Student: The target is a putative Fe-S oxidoreductase from Desulfotignum phosphitoxidans: MALPLRKEPVKPGPCMKCGACCAFYSVALQDTDDDRGVPLDLIKGDRISGWFMKGTQAMSPRCAALEGAVGTRVTCAIYMARPGVCRDFPRSWENGRENPLCDRARMVYGLQPFSSH

The starting nanobody is: QVQLVESGGGLVQAGGSLRLSCAASGSIGYIVLQGWYRQAPGKERELVAAINDRGQAVYADSVKGRFTISRDNAKNTVYLQMNSLKPEDTAVYYCNFDAINLRGGIPVLDDYWGKGTPVTVSS

Predicted starting complex, target first:
């Protein structure tokens, strides 16, 4: 019997209680995402304007794959297939450096930036 | 073309107060976040305080209880009231706005920075 996956976020814990960047920034798909298996019904765009995760180009943005409440508990419905920009986005202080984009998204939702701790 | 203009900086003795203001000149979109950052010589720029479009504010630990961020939506202006100033508060202070603008009907997030206003706190 295979063990259940650990809800395999690359960075478990703090981001599972956050979700701010998934509900603030546009999420563009890159050519390197072609084979990841992102569900077509979660993608919006065209060849001229580019392809994006649905819901991330709006006045009140929110990725259509984001489940849960920002600031409490969230999951990405397509975590294992998520675009490269999501995979490569470190939370602030994850690798010993502040990520101002992470901090700004949190502050938009009234959340304190993550501490260096 | 939007420019942020800071004012209110200067020289003050320790224990004193200053009030910084930052106003957007020009047509700016929907402001979602306004912030103050500072950079002392030889250090990296750091967050001081930020306030969102619902009035929720966050503060760096080093300024909590001494500094207050506030906003005036009608003037697209953010303020930083700095009380009980210490020599370690000496820095150039920058304001920063994040705003959503429509470009061809598509919402786009833009960020704007002021040129900075120096604050010197003498002992």
């Amino acid at each position: 019997m295979a063990l259940p996956l650990r809800k395999e976020p690359v960075k478990p814990g703090p981001c599972m209680k956050c979700g701010a960047c998934c509900a603030f920034y546009s999420v563009a798909l890159q050519d390197t995402d072609d084979d990841r298996g992102v569900p077509l019904d979660l993608i919006k765009g065209d060849r001229i304007s580019g392809w994006f995760m649905k819901g991330t180009q709006a006045m009140s943005p929110r990725c259509a794959a984001l489940e849960g409440a920002v600031g409490t508990r969230v999951t990405c419905a397509i975590y294992m297939a998520r675009p490269g920009v999501c995979r490569d986005f470190p939370r602030s202080w994850e690798n010993g450096r502040e990520n101002p984009l992470c901090d700004r998204a949190r502050m938009v939702y009234g959340l304190q930036p993550f501490s260096s701790h | 073309q939007v420019q942020l203009v800071e004012s209110g900086g200067g020289l003050v003795q320790a224990g004193g107060s200053l009030r910084l203001s930052c106003a957007a000149s020009g047509s700016i979109g929907y402001i979602v976040l306004q912030g103050w950052y500072r950079q002392a010589p030889g250090k990296e720029r750091e967050l001081v305080a930020a306030i969102n479009d619902r009035g929720q504010a966050v503060y760096a630990d080093s300024v909590k209880g001494r500094f207050t961020i506030s906003r005036d939506n009608a003037k697209n202006t953010v303020y930083l009231q700095m009380n009980s100033l210490k020599p370690e508060d000496t820095a150039v202070y920058y304001c920063n706005f994040d705003a959503i603008n429509l470009r061809g009907g598509i919402p786009v997030l833009d960020d704007y920075w002021g040129k900075g206003t120096p604050v010197t706190v003498s002992s």

Where do they meet?

Tutor: The target presents Phe24 and Tyr25, a loop including Gln57 to Met59, and helical Arg104, Met107 and Val108, followed by a loop through Gln112. Numbering is sequential along each chain, without an antibody scheme. Every structure and binding outcome here is computed, not measured.

Student: If we try p.Tyr30Arg with p.Pro107Trp in the binder, what should we anticipate?

Tutor: A predicted improvement. In CDR1, Tyr30 only grazes target Met59, whereas Arg30 hydrogen-bonds to its backbone and to target Ser60. In CDR3, Trp107 keeps proline's packing on target Gln57 to Met59 and adds a backbone hydrogen bond to Gln57. Binder Arg54 loses its bond to target Val108. Either replacement could explain the gain, and both enter the working design.

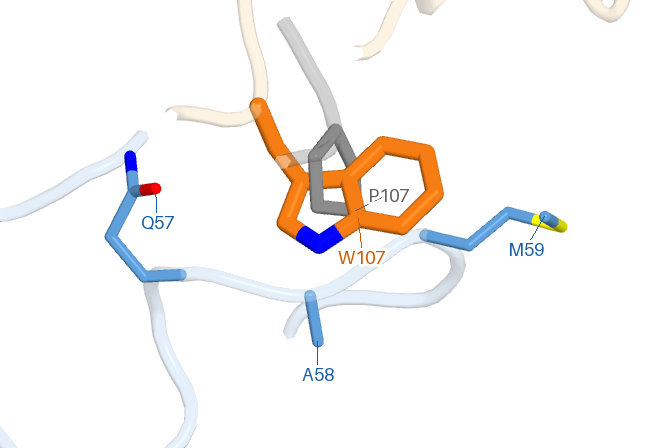
The replacement p.Pro107Trp beside target Gln57, Ala58 and Met59, with the old side chain gray, the new orange and target residues blue. The close-ups each come from a single predicted structure, whose polar contacts are dashed; the text follows the consensus of the predictions, so the two can differ.

Student: Does p.Leu109Thr strengthen or weaken the complex?

Tutor: Neither, in the prediction. The smaller CDR3 residue keeps target Phe24 but loses Tyr25, while binder Ile100 picks up Phe24, perhaps compensating. Leucine stays.

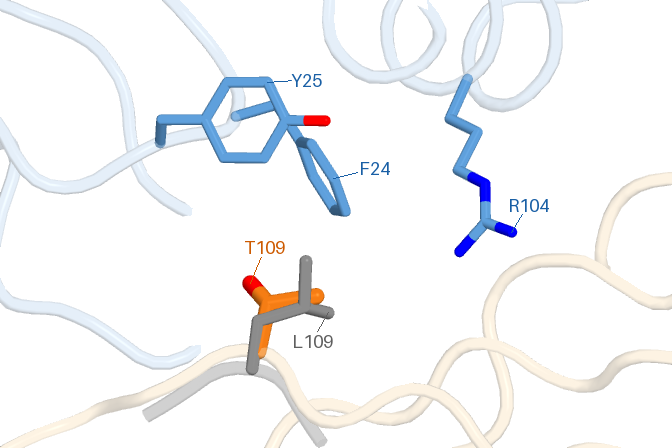
The replacement p.Leu109Thr near target Phe24, Tyr25 and Arg104.

Student: Is p.Leu109Pro good or bad for binding?

Tutor: Predicted to be neither. Proline touches both target rings, as leucine does, and binder Ile100 again reaches Phe24. The position seems to tolerate compact side chains, but the working design is unchanged.

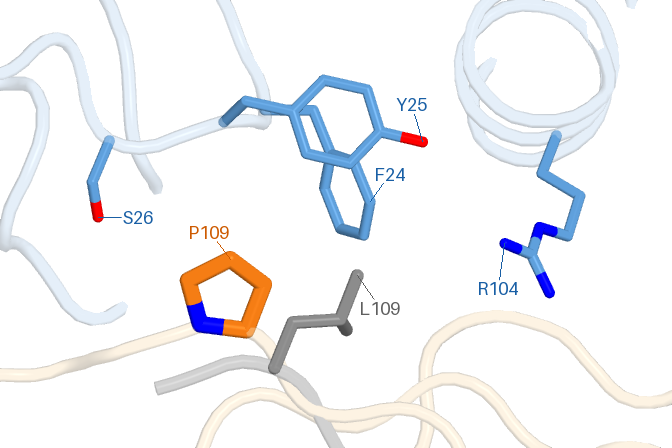
The replacement p.Leu109Pro near target Phe24, Tyr25 and Ser26.

Student: Would p.Asn52Thr with p.Leu109Tyr be worth keeping?

Tutor: No, predicted binding declines sharply. CDR2's Asn52 normally hydrogen-bonds to the backbone of target Val108. Threonine may fall short, or tyrosine may crowd target Phe24, but no reliable binding arrangement emerges to tell us.

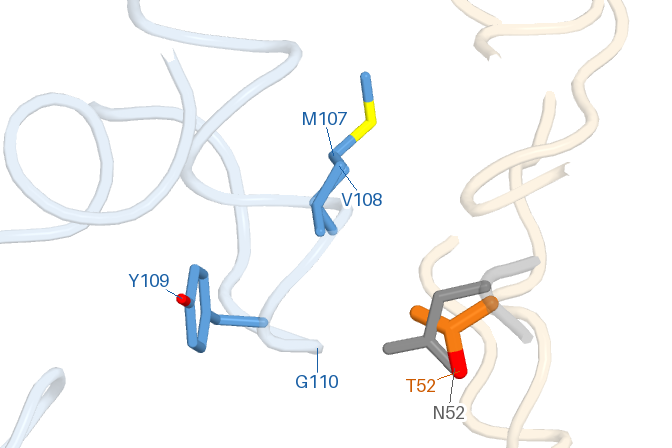
The replacement p.Asn52Thr near target Met107 through Gly110.

Student: What does p.Tyr59His do to affinity?

Tutor: Nothing meaningful is predicted. This CDR2 residue bonds to target Gln112 through its own backbone, which histidine also supplies. Tyrosine stays.

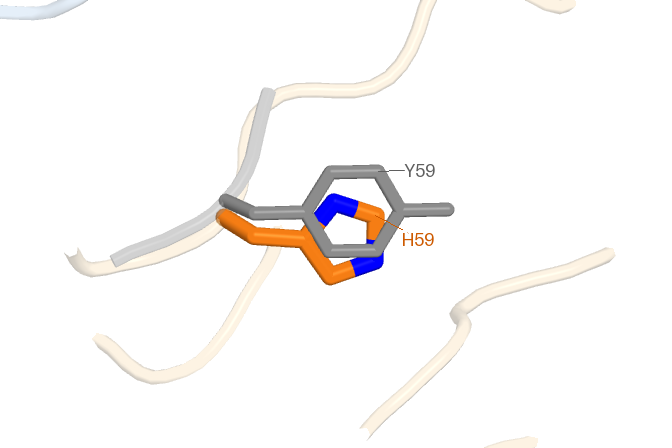
The replacement p.Tyr59His, with no target residue close enough to be drawn.

Student: After p.Asp98Ile, does the nanobody bind more or less avidly?

Tutor: More avidly, by prediction. This CDR3 position gives up a salt bridge with target Arg104 but still rests against it. Perhaps isoleucine suits arginine's hydrocarbon stem and avoids the cost of stripping water from a carboxylate, while binder Asp111 remains to pair with the charge. Ile98 joins the working design.

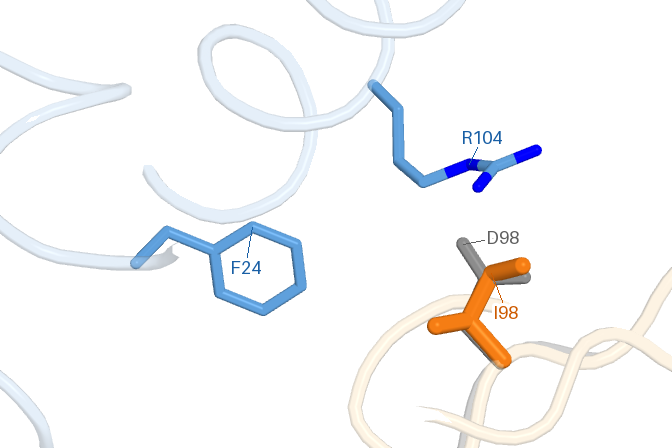
The replacement p.Asp98Ile beside target Phe24 and Arg104.

Student: What would you anticipate from p.Ile106Val with p.Trp107Ser?

Tutor: A predicted decline. In CDR3, Ile106 lies against target Ser49, Phe52 and Gln57, while valine just brushes Gln57. Ser107 adds hydrogen bonds to target Ser26 and Gln57 but loses Ala58 and Met59. Those bonds apparently cannot repay the lost packing, so the pair is dropped.

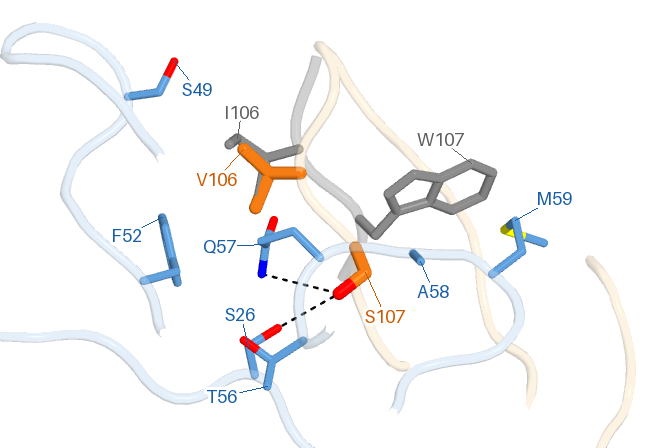
The replacements p.Ile106Val and p.Trp107Ser near target Ser26, Phe52 and Gln57 to Met59.

Student: Does p.Trp107Met alone strengthen or weaken the complex?

Tutor: It weakens the modelled complex. Methionine keeps the same partners and backbone bond, though binder Ile106 slips off target Gln57. Tryptophan's broad, rigid ring may cover this loop and steady its neighbor better, so it stays.

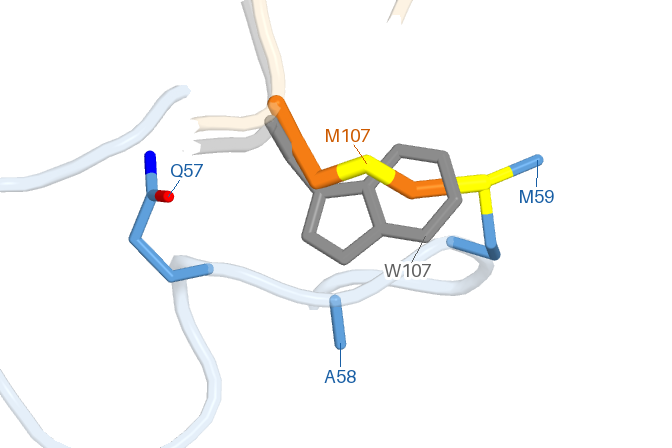
The replacement p.Trp107Met beside target Gln57, Ala58 and Met59.

Student: Good or bad: p.Val32Ile with p.Leu109Asp?

Tutor: Bad for predicted binding. CDR1's Ile32 touches target Phe24 as valine does. Asp109 loses target Tyr25, and binder Ile106 leaves target Ser49 and Gln57. Since threonine also loses Tyr25 without harm, I suspect charge against Phe24 or the added bulk at 32. Neither is kept.

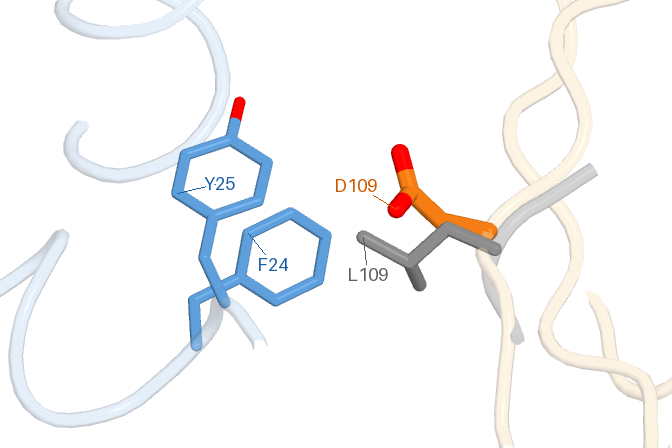
The replacement p.Leu109Asp beside target Phe24 and Tyr25.

Student: Would p.Arg30Asp, p.Val32Ile and p.Asn52Gln be worth adopting?

Tutor: No, predicted binding declines. Ile32 still meets target Phe24, and Gln52 preserves the bond to target Val108. The visible loss is Arg30's bond to the backbone of target Met59, which aspartate's side chain cannot donate, though the others may contribute.

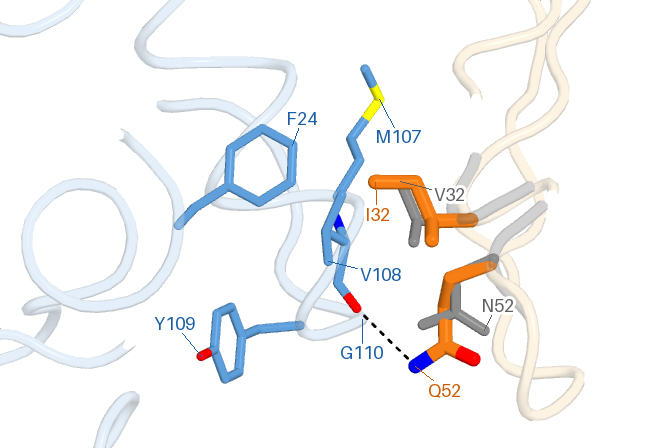
The replacements p.Asn52Gln and p.Val32Ile near target Phe24 and Met107 through Gly110.

Student: What do p.Trp107Pro, p.Leu109Tyr and p.Asp111Ser do to affinity?

Tutor: They lower predicted affinity greatly. Proline lacks a backbone NH, loses the bond to target Gln57 and leaves Ala58 and Met59. Ser111 forfeits the salt bridge to target Arg104, and binder Ile106 disengages. Tyr109's new bond to the backbone of target Phe24 apparently cannot compensate. All are discarded.

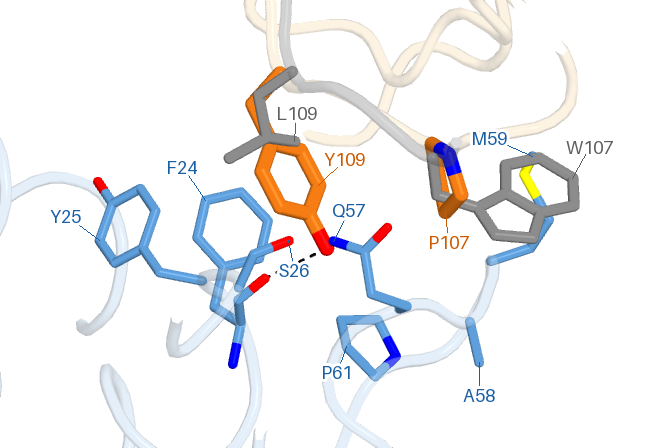
The replacements p.Trp107Pro and p.Leu109Tyr near target Phe24, Tyr25, Gln57 to Met59 and Pro61.

Student: After p.Tyr59Phe, p.Ile100Arg and p.Ile106Leu, is binding more or less avid?

Tutor: More avid, the prediction suggests. In CDR3, Ile100 simply touches target Met59, while Arg100 hydrogen-bonds to the backbones of target Phe24 and Met59 and lies against both and Pro61. Phe59 retains the bond to target Gln112, and Leu106 keeps target Phe52 and Gln57 but loses Ser49. Arginine's reach and donor groups offer a plausible, unisolated explanation. All three enter the working design.

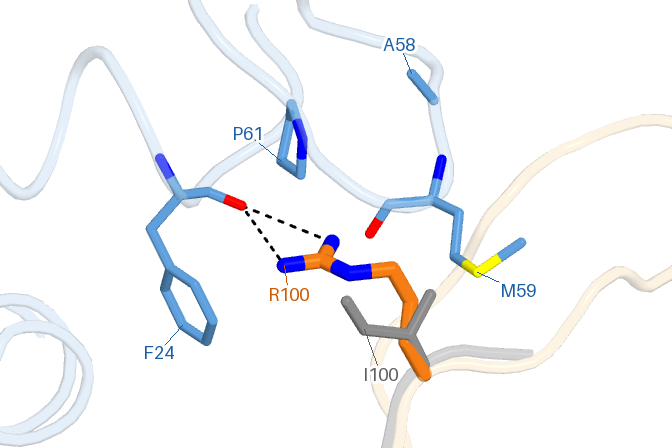
The replacement p.Ile100Arg among target Phe24, Ala58, Met59 and Pro61.

Student: What should we expect from p.Asn52Trp, p.Phe59His and p.Trp107Ile?

Tutor: A steep predicted decline. Trp52 touches target Met107, Val108 and Gly110 but loses the backbone bond. His59 loses target Gln112, and both Ile107 and binder Leu106 stop packing against target Gln57. Histidine was tolerated alone, so the other replacements may be shifting the fit. None is kept.

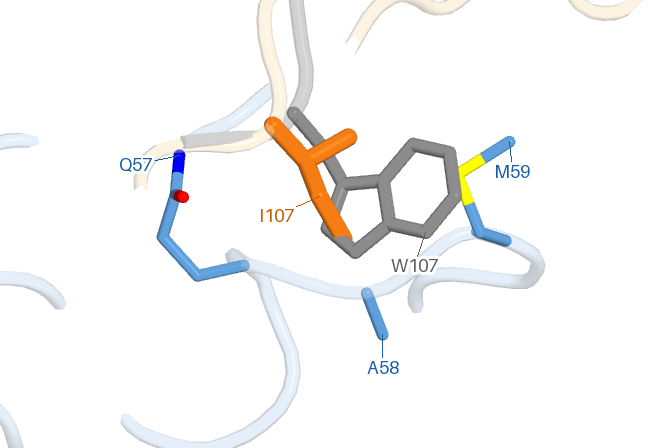
The replacement p.Trp107Ile beside target Gln57, Ala58 and Met59.

Student: Do p.Leu33Phe and p.Leu109Val strengthen or weaken the complex?

Tutor: They weaken it markedly in the prediction. CDR1's Phe33 keeps leucine's partners, target Arg104, Met107 and Val108, while Val109 loses target Tyr25. Binder Ala50 comes off target Met107, and binder Arg100 stops packing on target Met59. The ring may prop the surfaces apart. Both leucines stay.

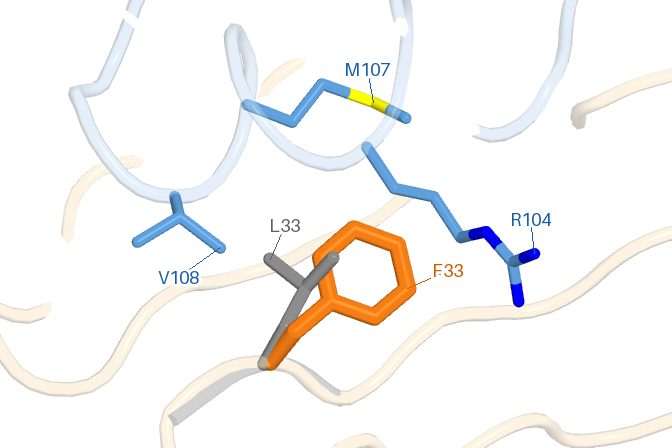
The replacement p.Leu33Phe against target Arg104, Met107 and Val108.

Student: Good or bad: p.Leu33Trp with p.Trp107Tyr?

Tutor: Very bad for predicted binding. Trp33 loses target Arg104, while Tyr107 preserves tryptophan's contacts and binder Arg30 bonds to target Ser60. The contacts hardly explain so large a drop, though bulk against the helix is again suspect. The pair is dropped.

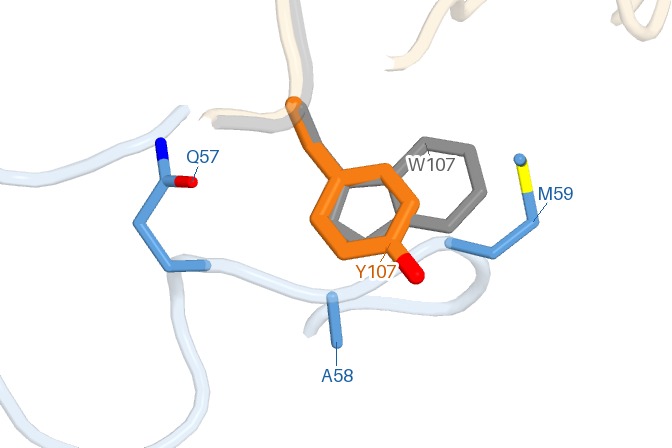
The replacement p.Trp107Tyr beside target Gln57, Ala58 and Met59.

Student: Would p.Asn52Trp, p.Val58Tyr and p.Leu106His be worth keeping?

Tutor: No, predicted binding falls heavily. Trp52 again loses the bond to target Val108. CDR2's Tyr58 adds target Pro113, and His106 trades target Gln57 for Ser49, bonding to its backbone. Meanwhile binder Leu33 and Ala50 leave target Met107, and binder Gln56 leaves target Gly110, suggesting that the larger rings lift CDR2 away.

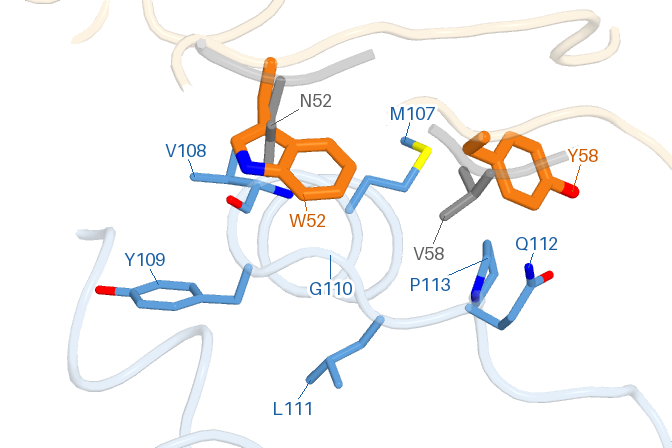
The replacements p.Val58Tyr and p.Asn52Trp along target Met107 through Pro113.

Student: What do p.Ala50Asp, p.Leu106Arg and p.Asp111Pro do to affinity?

Tutor: They lower it drastically in the prediction, leaving no dependable arrangement to inspect. Charges replace nonpolar residues facing target Met107 and Phe52, and proline removes target Arg104's salt-bridge partner. Any could be responsible, and none is kept.

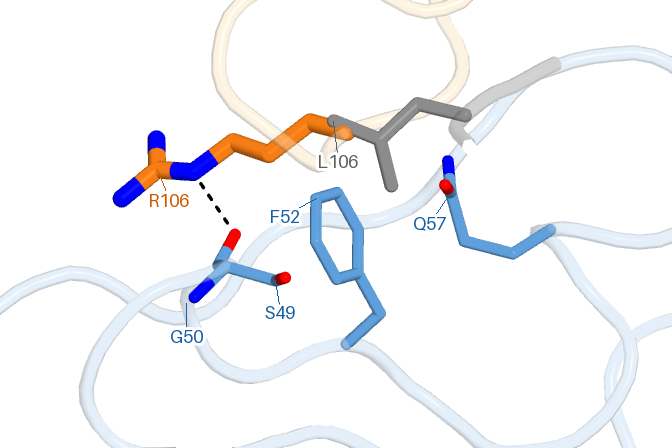
The replacement p.Leu106Arg near target Ser49, Phe52 and Gln57.

Student: After p.Leu33Tyr, p.Arg54Ile and p.Leu109Val, is binding more or less avid?

Tutor: Less avid, by prediction. Tyr33 loses target Arg104, Val109 loses target Tyr25, and CDR2's Ile54 gives up a faint touch on target Tyr109. Binder Ala50 and Arg100 lose the same packing as in the Phe33 trial, again suggesting crowding, although Val109 is common to both. These are dropped too.

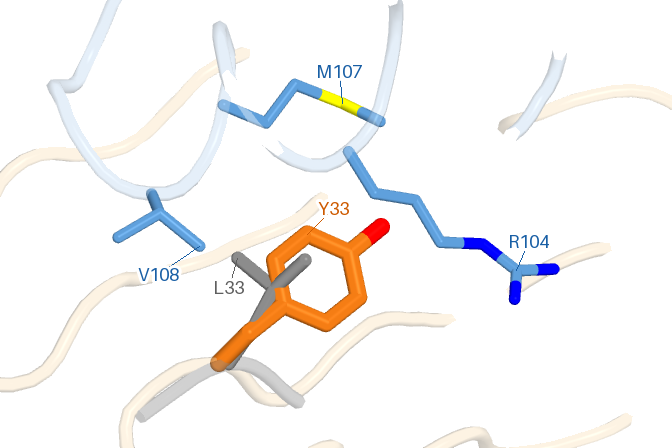
The replacement p.Leu33Tyr near target Arg104, Met107 and Val108.

Student: Which design comes out best overall?

Tutor: The one carrying p.Tyr30Arg, p.Tyr59Phe, p.Asp98Ile, p.Ile100Arg, p.Ile106Leu and p.Pro107Trp. It is predicted to bind far better than the start, with a confidently modelled interface.

Its sequence is: QVQLVESGGGLVQAGGSLRLSCAASGSIGRIVLQGWYRQAPGKERELVAAINDRGQAVFADSVKGRFTISRDNAKNTVYLQMNSLKPEDTAVYYCNFIARNLRGGLWVLDDYWGKGTPVTVSS

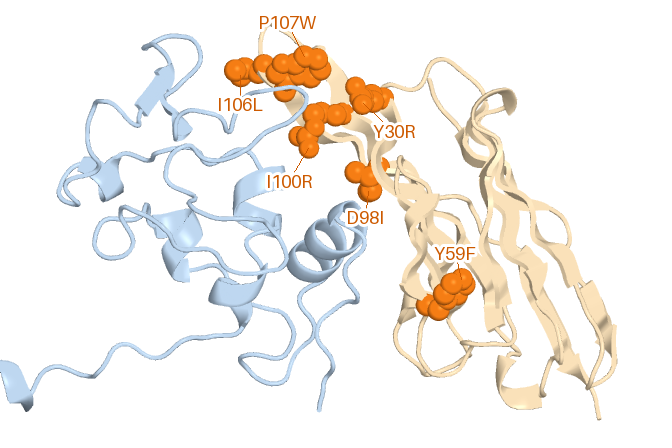
The whole final complex, with the target pale blue, the binder pale orange and side chains that differ from the start as orange spheres.

Student: So what does this target want from a binder?

Tutor: The predictions favor close nonpolar packing with hydrogen bonds to the target's backbone. Around the target's Gln57 to Met59 loop, they favor broad Trp107, aliphatic Leu106, and long donors such as Arg100 and Arg30, although Arg30 only packs there in the final model. Against the target's helix, they favor modest Leu33, Ala50 and Val58, with Asn52 bonding to target Val108, and Ile98 and Asp111 giving target Arg104 packing and a countercharge. Binder position 109 accepts leucine, threonine or proline beside target Phe24, and position 59 contributes through its backbone.

They disfavor replacing Trp107 with smaller residues. They also warn against aromatic bulk at binder positions 33 and 52 and charge at 50, 106 or 109, though those warnings rest on combined replacements.